The target is an RloB domain-containing protein from Nocardia ninae: MIFCEGINTEHDYLKAVKNLPHVRSNTSVRIELDPDQGAPLTLVQRAVARKQDKEIDECWCVFDVEWPQHHPNSSKAVELANAHGVGLAISNPCFELWLILHHRDHNAYIDTKCAESDSRKLDRREGKHIEAATVYMPLRMHAARRAAVLAKRHASNGNTLPDDNPSSSMYELPRTLERSQENSATDS

The starting design is an 88-residue helical minibinder: GFDELEEAMYAFYEDHGEYAYYLLDLMELAEEIYEESGGGASLKELIYAILEETKDTNPYYFKVAREFLKWYYENGEEYDELYDYYQN

This is the structural model for those sequences.
């Protein structure tokens, strides 16, 4: 079960992951996107409540840091998620940083407005939706590599949330979904 | 070296998108091996090193690494004794 702060680009991306042939064909794994958006703490609270359902194995929340105006409730959201085993896919400053990493490296500080503008230029989109299956899915390994390099750099420098701009842990969610086919032991 | 391995793995990924995150993990392993070698390991040496590291520890990563080796040699490289060892 996946809960997102936004409902356009985030949902477009995750629907494309869900529809990848090797993900869609794995009938032992069901992936559900919550249709409602929300602030980080609200998302985590809903995930914690839903995780009590014995039919739900994992819950994930997808949200932004929105640096430099980071939300005071983001720290509470992280603490609550960790206490209840809720997965977090967090992008600093925002999800569009994750989208940028599909197209190129980005190592310098970037604010939300610049990230949104750069992302739109890179994929030439005119609306609020992305062509996730055709543009982003082929590039997701490149993005994951770039995000992992950023994470290592911040760790070496002692930078943590919310001071880890730019970063995204978004790659961990598709990584979990796609590796669920890893072997028959997982299915049996 | 490692840059050549990275390019080769991205080329393999274009036809094997289902291996995206397995290839990512293998690439990171190869990078660690390359750094431990002081930057001297060749692309072939890195491929065989990731095969050796995975053969007894994780059968699915070993499977992906073997398929990458096979793909690499099908693209014009000459076979050698190490190729035969890991494919047989």
């Amino acid at each position: 079960m996946i809960f997102c702060e936004g409902i356009n680009t985030e949902h477009d991306y995750l629907k494309a992951v869900k529809n990848l042939p090797h993900v869609r064909s794995n009938t032992s794994v069901r992936i559900e996107l919550d249709p409602d958006q929300g602030a980080p703490l609200t998302l985590v609270q809903r995930a914690v409540a839903r995780k009590q359902d014995k039919e739900i194995d994992e819950c994930w929340c997808v949200f932004d840091v929105e640096w430099p105006q980071h939300h005071p409730n983001s720290s509470k959201a992280v603490e609550l998620a960790n206490a209840h085993g809720v997965g977090l896919a967090i992008s600093n400053p925002c999800f569009e940083l994750w989208l940028i990493l599909h197209h190129r490296d980005h190592n310098a500080y970037i604010d939300t407005k610049c990230a949104e503008s750069d992302s739109r230029k890179l994929d030439r989109r005119e609306g609020k939706h992305i062509e996730a299956a055709t543009v982003y899915m082929p590039l997701r390994m490149h993005a994951a590599r770039r995000a992992a390099v950023l994470a290592k750099r911040h760790a070496s420098n002692g930078n943590t949330l919310p001071d880890d701009n730019p970063s995204s842990s978004m790659y961990e969610l598709p990584r979990t979904l796609e590796r669920s086919q890893e072997n028959s032991a997982t299915d049996s | 070296g490692f840059d050549e391995l990275e390019e080769a793995m991205y080329a393999f990924y274009e036809d094997h998108g289902e291996y995206a995150y397995y290839l990512l993990d293998l690439m990171e392993l190869a990078e660690e091996i390359y750094e431990e070698s002081g930057g001297g390991a060749s692309l072939k040496e890195l491929i065989y090193a990731i095969l050796e590291e995975t053969k007894d520890t994780n059968p699915y990563y070993f499977k992906v690494a073997r398929e990458f080796l096979k793909w690499y040699y099908e693209n014009g490289e000459e076979y050698d004794e190490l190729y035969d060892y890991y494919q047989n």

The site is largely helical and rich in arginine. One stretch of the target presents Met137, Pro138, Arg140, Met141, His142, Ala144 and Arg145, and another presents Tyr171, Pro174, Arg175, Glu178, Arg179 and Glu182, with the target's His22 nearby. Residues numbered above 100 always belong to the target, and lower numbers belong to the binder unless stated otherwise.

The binder meets this surface mainly through its first two helices and their connecting loop. Each round alters the template, the best design so far, and is compared with it. All structures are computed, and every outcome comes from comparing predicted interfaces rather than from measurement.

Round 1 changes Glu6 to Ile, Tyr21 to Ala and Leu23 to Phe, and the variant is predicted to bind worse. Ile6 cannot keep the salt bridge to Arg145, and the bridge from Glu31 disappears too. Ala21 no longer reaches Ala144, Tyr171 or Pro174, while Phe23 touches Met141 as leucine did. The lost charge pairing and ring packing could both contribute.

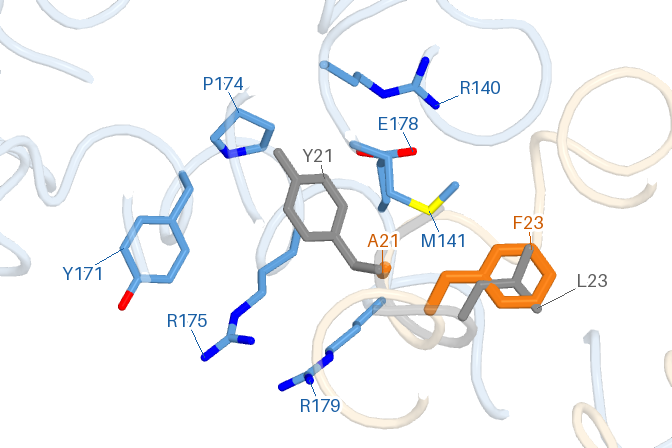
Tyr21 to Ala and Leu23 to Phe near target Met141, Pro174 and Arg175, with old side chains gray, new ones orange and target residues blue. Throughout, dashed lines are the polar contacts of just the one model drawn; the text counts only contacts that most of the models share.

In round 2, Ala20 to Gly, Leu23 to Phe and Met27 to Phe are expected to hurt greatly. No reliable binding arrangement emerges, so the new contacts are unknown. Glycine may weaken the second helix, and rigid rings may fit poorly where Leu23 meets Met141 and Met27 meets Arg145.

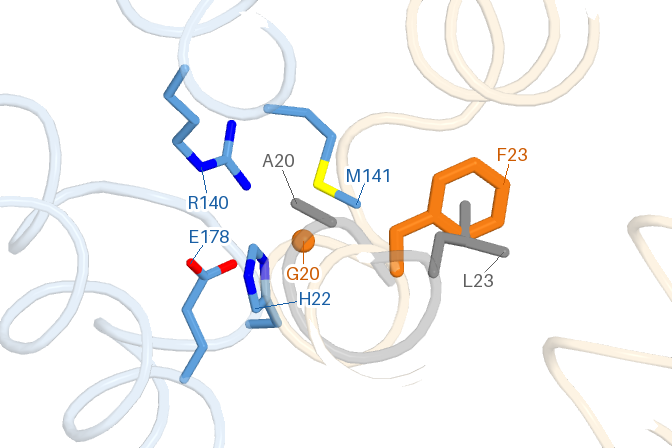
Ala20 to Gly and Leu23 to Phe, with target Arg140, Met141 and Glu178.

With Gly17 to Ser, Glu18 to Tyr and Leu23 to Met in round 3, the modelled interface deteriorates. Ser17 keeps the backbone hydrogen bond to Arg140, and Met23 stays against Met141. Tyr18, however, only grazes the target's His22, where glutamate rested, and binder Tyr22 loses Glu182. These modest shifts do not single out a cause.

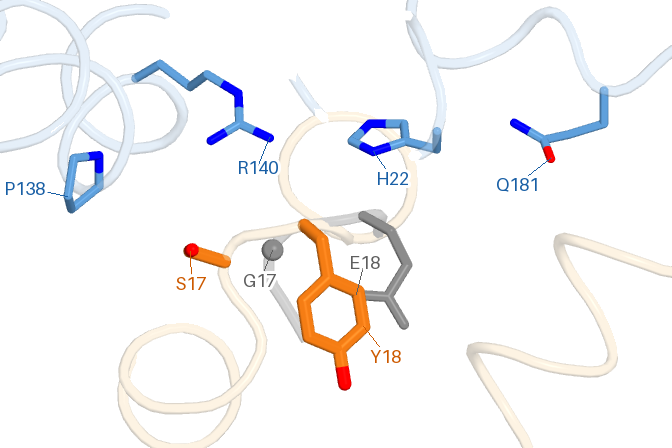
Glu18 to Tyr and Gly17 to Ser beside target His22, Pro138 and Arg140.

Round 4 combines Glu18 to Arg, Tyr21 to Arg and Asp25 to Asn, which together are predicted to be very harmful. The binder's placement becomes uncertain. Asn25 lacks the charge with which aspartate paired with Arg175 and Arg179, and the added arginines are plausibly repelled by the target's own.

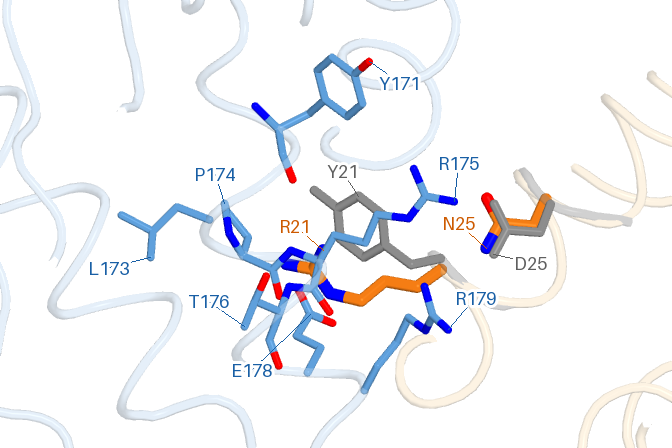
Tyr21 to Arg and Asp25 to Asn, laid onto the template's pose near target Arg175, Glu178 and Arg179.

Round 5 takes Ala20 to Arg and Tyr21 to Phe, and predicted binding is far worse, with no dependable model of the complex. Phenylalanine removes only a hydroxyl. Arginine is the more drastic replacement, putting a long cation where a methyl group lay close to Arg140 and Met141, and so is the likelier cause.

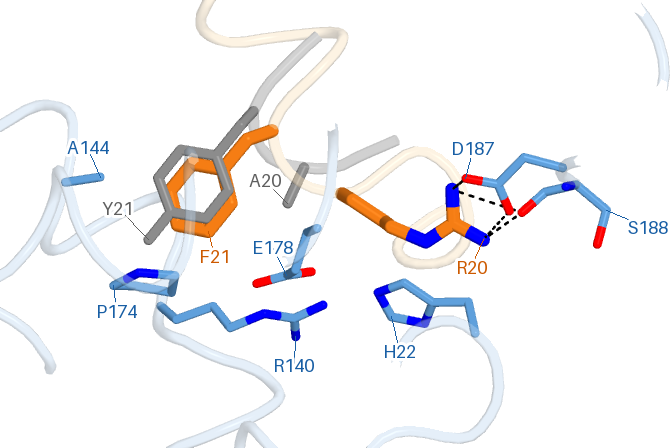
Tyr21 to Phe and Ala20 to Arg, with target Arg140, Ala144, Pro174 and Glu178.

In round 6, Tyr10 to Phe and Gly17 to Glu give a design that is predicted to bind better. The ring at position 10 keeps Met141 and His142 and adds Arg145. Glu17 preserves the backbone bond to Arg140 and brings a side chain against Pro138, placing negative charge near a basic surface.

Elsewhere, Phe2 reaches Arg145, Ala20 settles against Arg140 and Glu28 pairs with Arg175, although Tyr21 leaves Arg179. Either replacement could drive the gain, and both enter the template.

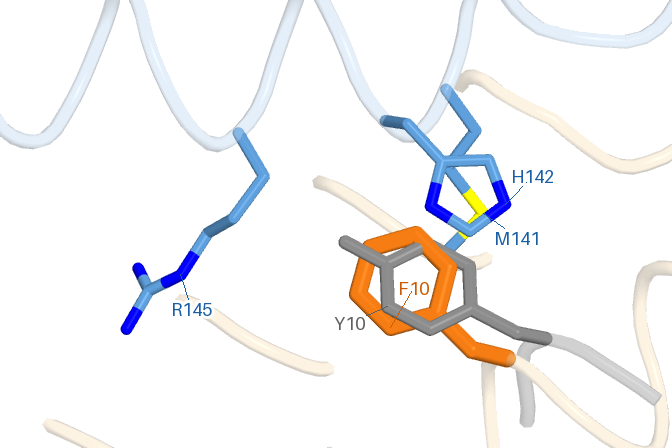
Tyr10 to Phe beside target Met141, His142 and Arg145.

Round 7 tries Glu17 to Trp and Leu23 to Arg, and the modelled interface deteriorates sharply, leaving no trustworthy pose. Tryptophan swaps the loop's charge for bulk near Pro138, while arginine brings a charge to the nonpolar contact with Met141. Either could be disruptive.

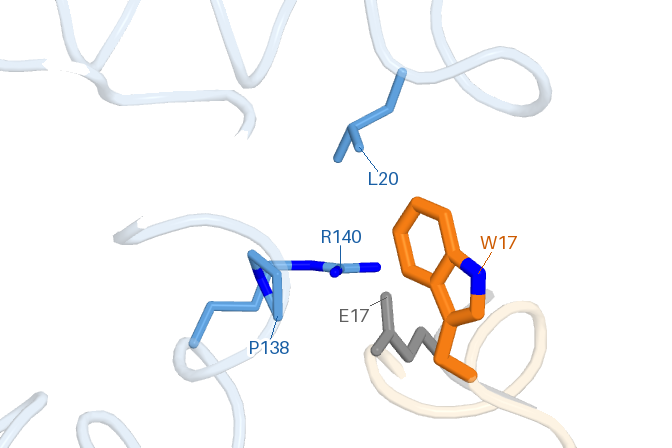
Glu17 to Trp, laid onto the template's pose near target Leu20, Pro138 and Arg140.

Tyr13 to Trp, Leu23 to Tyr and Asp25 to Gly, in round 8, are expected to hurt severely. The variant cannot be placed with confidence. In the template, Tyr13 lies against Pro138 and Met141 and hydrogen bonds to their backbone and that of Met137, an arrangement tryptophan is unlikely to reproduce. Gly25 also forfeits the arginine salt bridges, and Tyr23 adds bulk beside Met141.

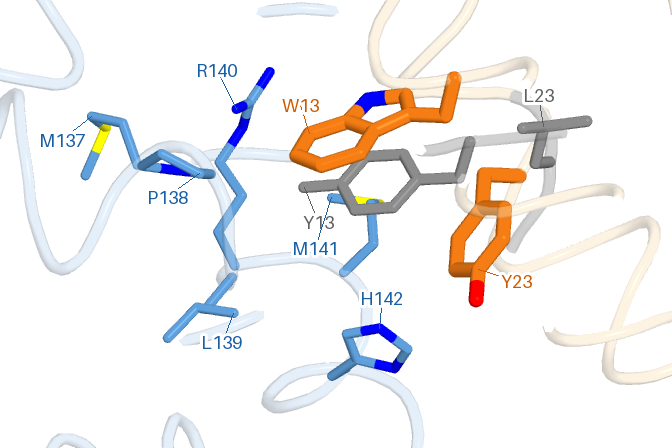
Tyr13 to Trp and Leu23 to Tyr along the target stretch from Met137 to His142.

Round 9 changes Phe10 to Leu and Tyr21 to Ser, and the result is predicted to bind worse. Leu10 holds Met141 and His142 but loses Arg145, as do Phe2 and Glu31. Ser21 touches only Arg175, whereas tyrosine spread across Arg140, Ala144, Tyr171, Pro174 and Glu178 as well. As with alanine, a small residue seems to leave this surface underfilled.

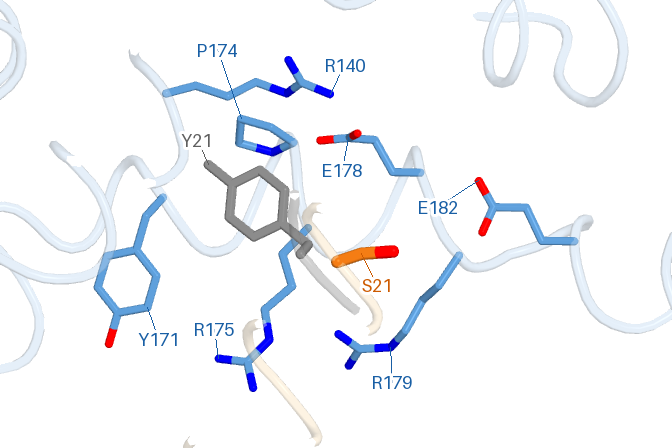
Tyr21 to Ser among target Tyr171, Pro174, Arg175 and Glu178.

Round 10 pairs Glu18 to Gln with Tyr21 to Phe, and the modelled interface improves. Gln18 stays against the target's His22, now without a charge. Phe21 keeps most of tyrosine's packing, giving up Tyr171 and gaining Arg179, which suggests that the ring matters more than the hydroxyl.

The credit cannot be divided, and both replacements join the template. Phe21 is evidently acceptable here, which strengthens the suspicion against Arg20 in round 5.

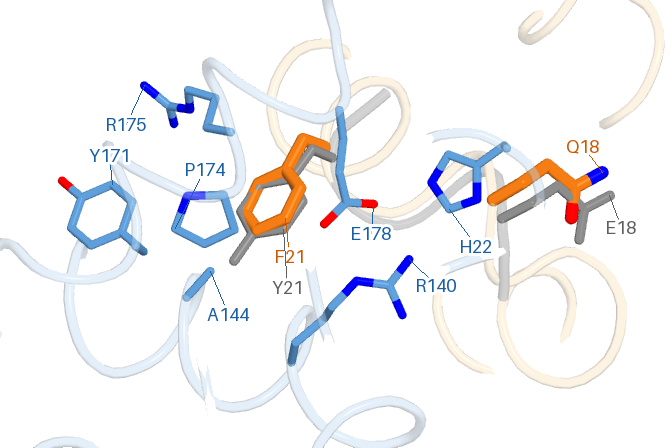
Tyr21 to Phe and Glu18 to Gln, with target His22, Arg140, Pro174 and Arg175.

In round 11, Asp25 to Gln and Lys63 to Tyr are predicted to be harmful. Neutral Gln25 merely brushes Arg175, where aspartate formed salt bridges to both Arg175 and Arg179. Position 63 has no lasting target contact in either form, so the lost charge is the more likely explanation.

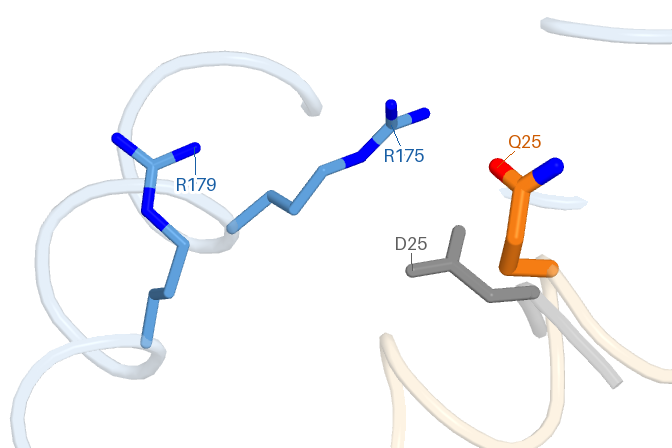
Asp25 to Gln opposite target Arg175 and Arg179.

Round 12 makes Leu24 to Asp and Tyr61 to Glu, and the variant is predicted to bind much worse. Yet Asp24 forms a salt bridge with Arg145, and Glu61 replaces a hydrogen bond to Arg179 with another salt bridge. The cost probably lies in losing leucine's nonpolar packing against Ala144 and Arg145; Phe21 also leaves Ala144. New ion pairs need not repay the price of burying a charge.

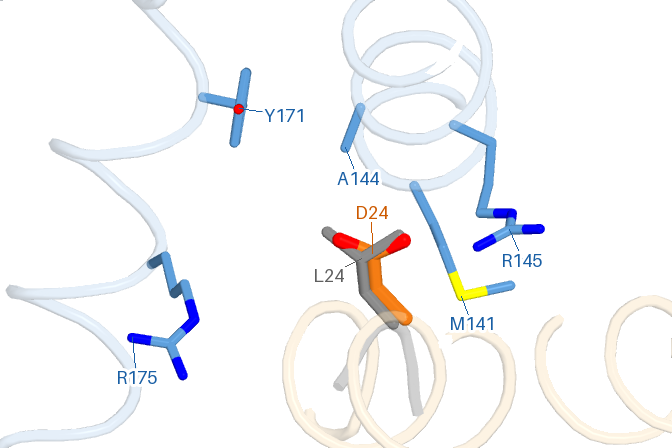
Leu24 to Asp near target Met141, Ala144 and Arg145.

Round 13 introduces Glu17 to Pro, Phe21 to Trp and Glu31 to Tyr, a combination expected to hurt badly. No convincing complex is found. Proline constrains the loop that bonds to Arg140, tryptophan may be too large for the space around Pro174, and Tyr31 cannot form a salt bridge with Arg145.

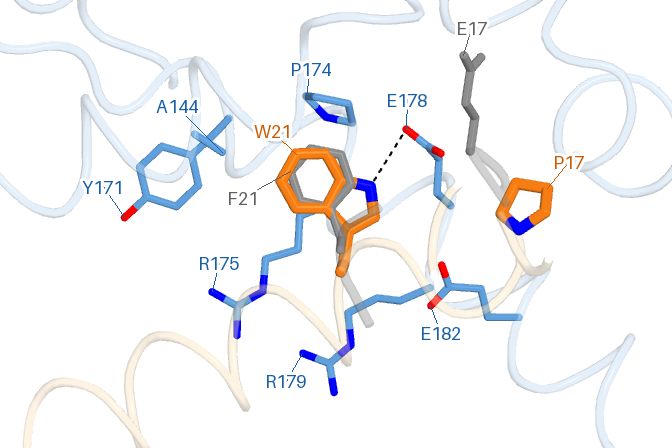
Phe21 to Trp and Glu17 to Pro, with target Ala144, Pro174, Arg175 and Glu178.

After Phe2 to Tyr, Glu17 to Met and Ala20 to Met in round 14, the modelled interface deteriorates greatly. Tyr2 loses Arg145. Met17 touches Met137 and Pro138 but lacks the backbone bond to Arg140, and Met20 lies against Arg140 and Met141. Meanwhile Tyr13 loses its bond to Pro138 and Phe21 leaves Arg140, suggesting that the added bulk displaces well-seated neighbours.

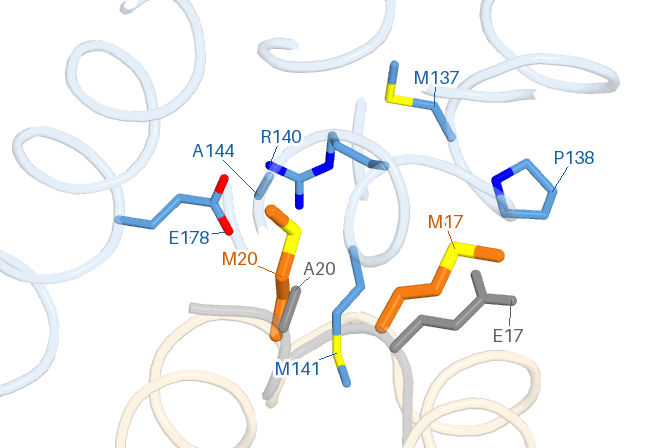
Glu17 to Met and Ala20 to Met beside target Met137, Pro138, Arg140 and Met141.

In round 15, Phe10 to Ile, Glu17 to Met and Leu23 to Pro are predicted to be highly harmful, and the binding geometry is left in doubt. Proline probably distorts the second helix where it meets Met141. The variant also gives up the ring against His142 and Arg145 and the loop's negative charge.

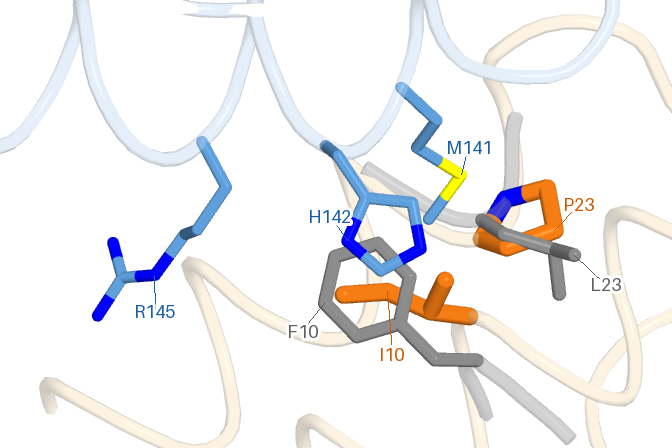
Phe10 to Ile and Leu23 to Pro near target Met141, His142 and Arg145.

Round 16 changes Tyr73 to Ala and Asp84 to Glu, which are predicted to be harmless but bring no clear gain. These positions, in the fourth and fifth helices, make no steady contact with the target before or after. The template is unchanged.

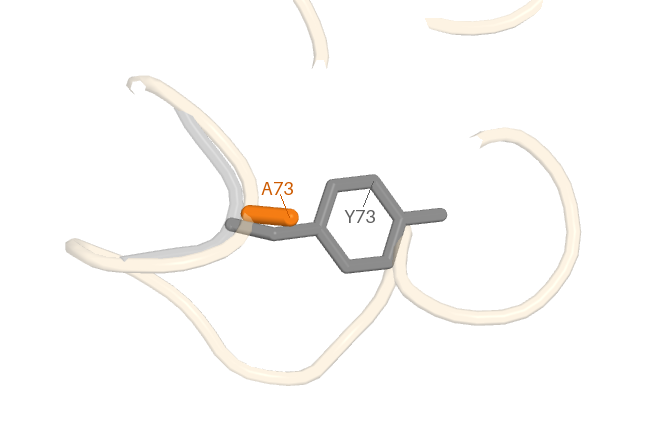
Tyr73 to Ala, with no target residue close enough to be drawn.

With Phe10 to His and Glu31 to Leu, the round 17 variant is predicted to bind far worse. His10 keeps Met141 and His142 but not Arg145, and Leu31 gives up its salt bridge to that arginine. Phe2 and Met27 lose it too, so weakened contact around Arg145 is a plausible cause.

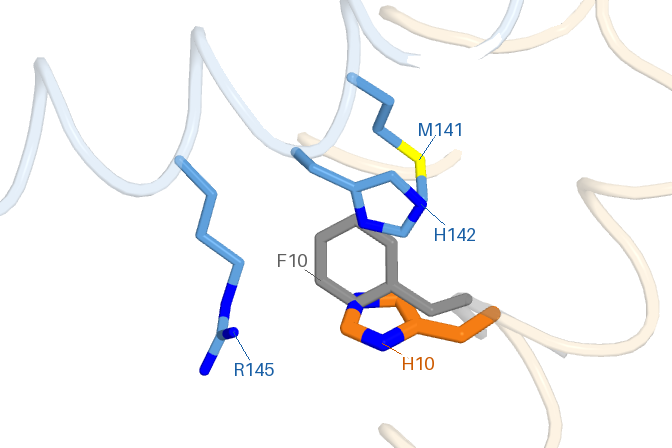
Phe10 to His beside target Met141, His142 and Arg145.

Round 18 combines Glu28 to Leu, Tyr61 to Asp and Gly76 to Asn, and together they are expected to help. Leu28 trades a salt bridge with Arg175 for nonpolar contact with Ala148, and Leu24 now also reaches Tyr171. Asp61 pairs with Arg179 where tyrosine offered a hydrogen bond, while position 76 remains without steady target contact.

No replacement is isolated, but an acid at position 61 is clearly compatible with improvement, pointing again to Asp24 in round 12. The variant becomes the template.

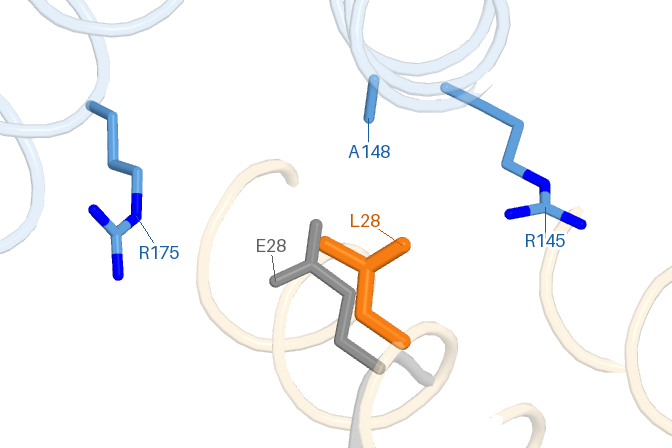
Glu28 to Leu near target Arg145, Ala148 and Arg175.

This design is the best overall. It carries Phe10, Glu17, Gln18, Phe21, Leu28, Asp61 and Asn76, has a confidently modelled interface, and is predicted to bind far better than the start: GFDELEEAMFAFYEDHEQYAFYLLDLMLLAEEIYEESGGGASLKELIYAILEETKDTNPYDFKVAREFLKWYYENNEEYDELYDYYQN

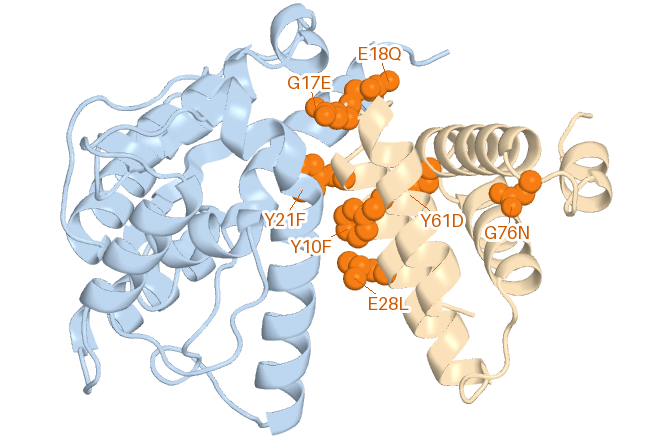
The final complex, with the target pale blue, the binder pale orange and side chains that differ from the start as orange spheres.

For this target, the predictions favor a nonpolar centre bordered by acids, although every lesson is inferred from grouped replacements. Phenylalanine suits position 10, against Met141, His142 and Arg145, and position 21, against Pro174 and the surrounding side chains. Tyr13 supplies both packing and hydrogen bonds to the target's backbone. Leucines at 23, 24 and 28 cover Met141, Ala144 and Ala148, and position 20 is best kept as alanine.

Around this centre, the favored design sets Glu6 and Glu31 against Arg145, Glu35 against Lys152, Asp25 against Arg175 and Arg179, and Asp61 against Arg179. In the loop, Glu17 keeps a backbone bond to Arg140 and Gln18 rests on the target's His22.

The predictions argue against adding arginines near this basic surface, removing the acids at 6, 25 or 31, or placing a charge at 24. They also disfavor small residues or tryptophan at 21, bulky ones at 17 and 20, and glycine or proline within the second helix.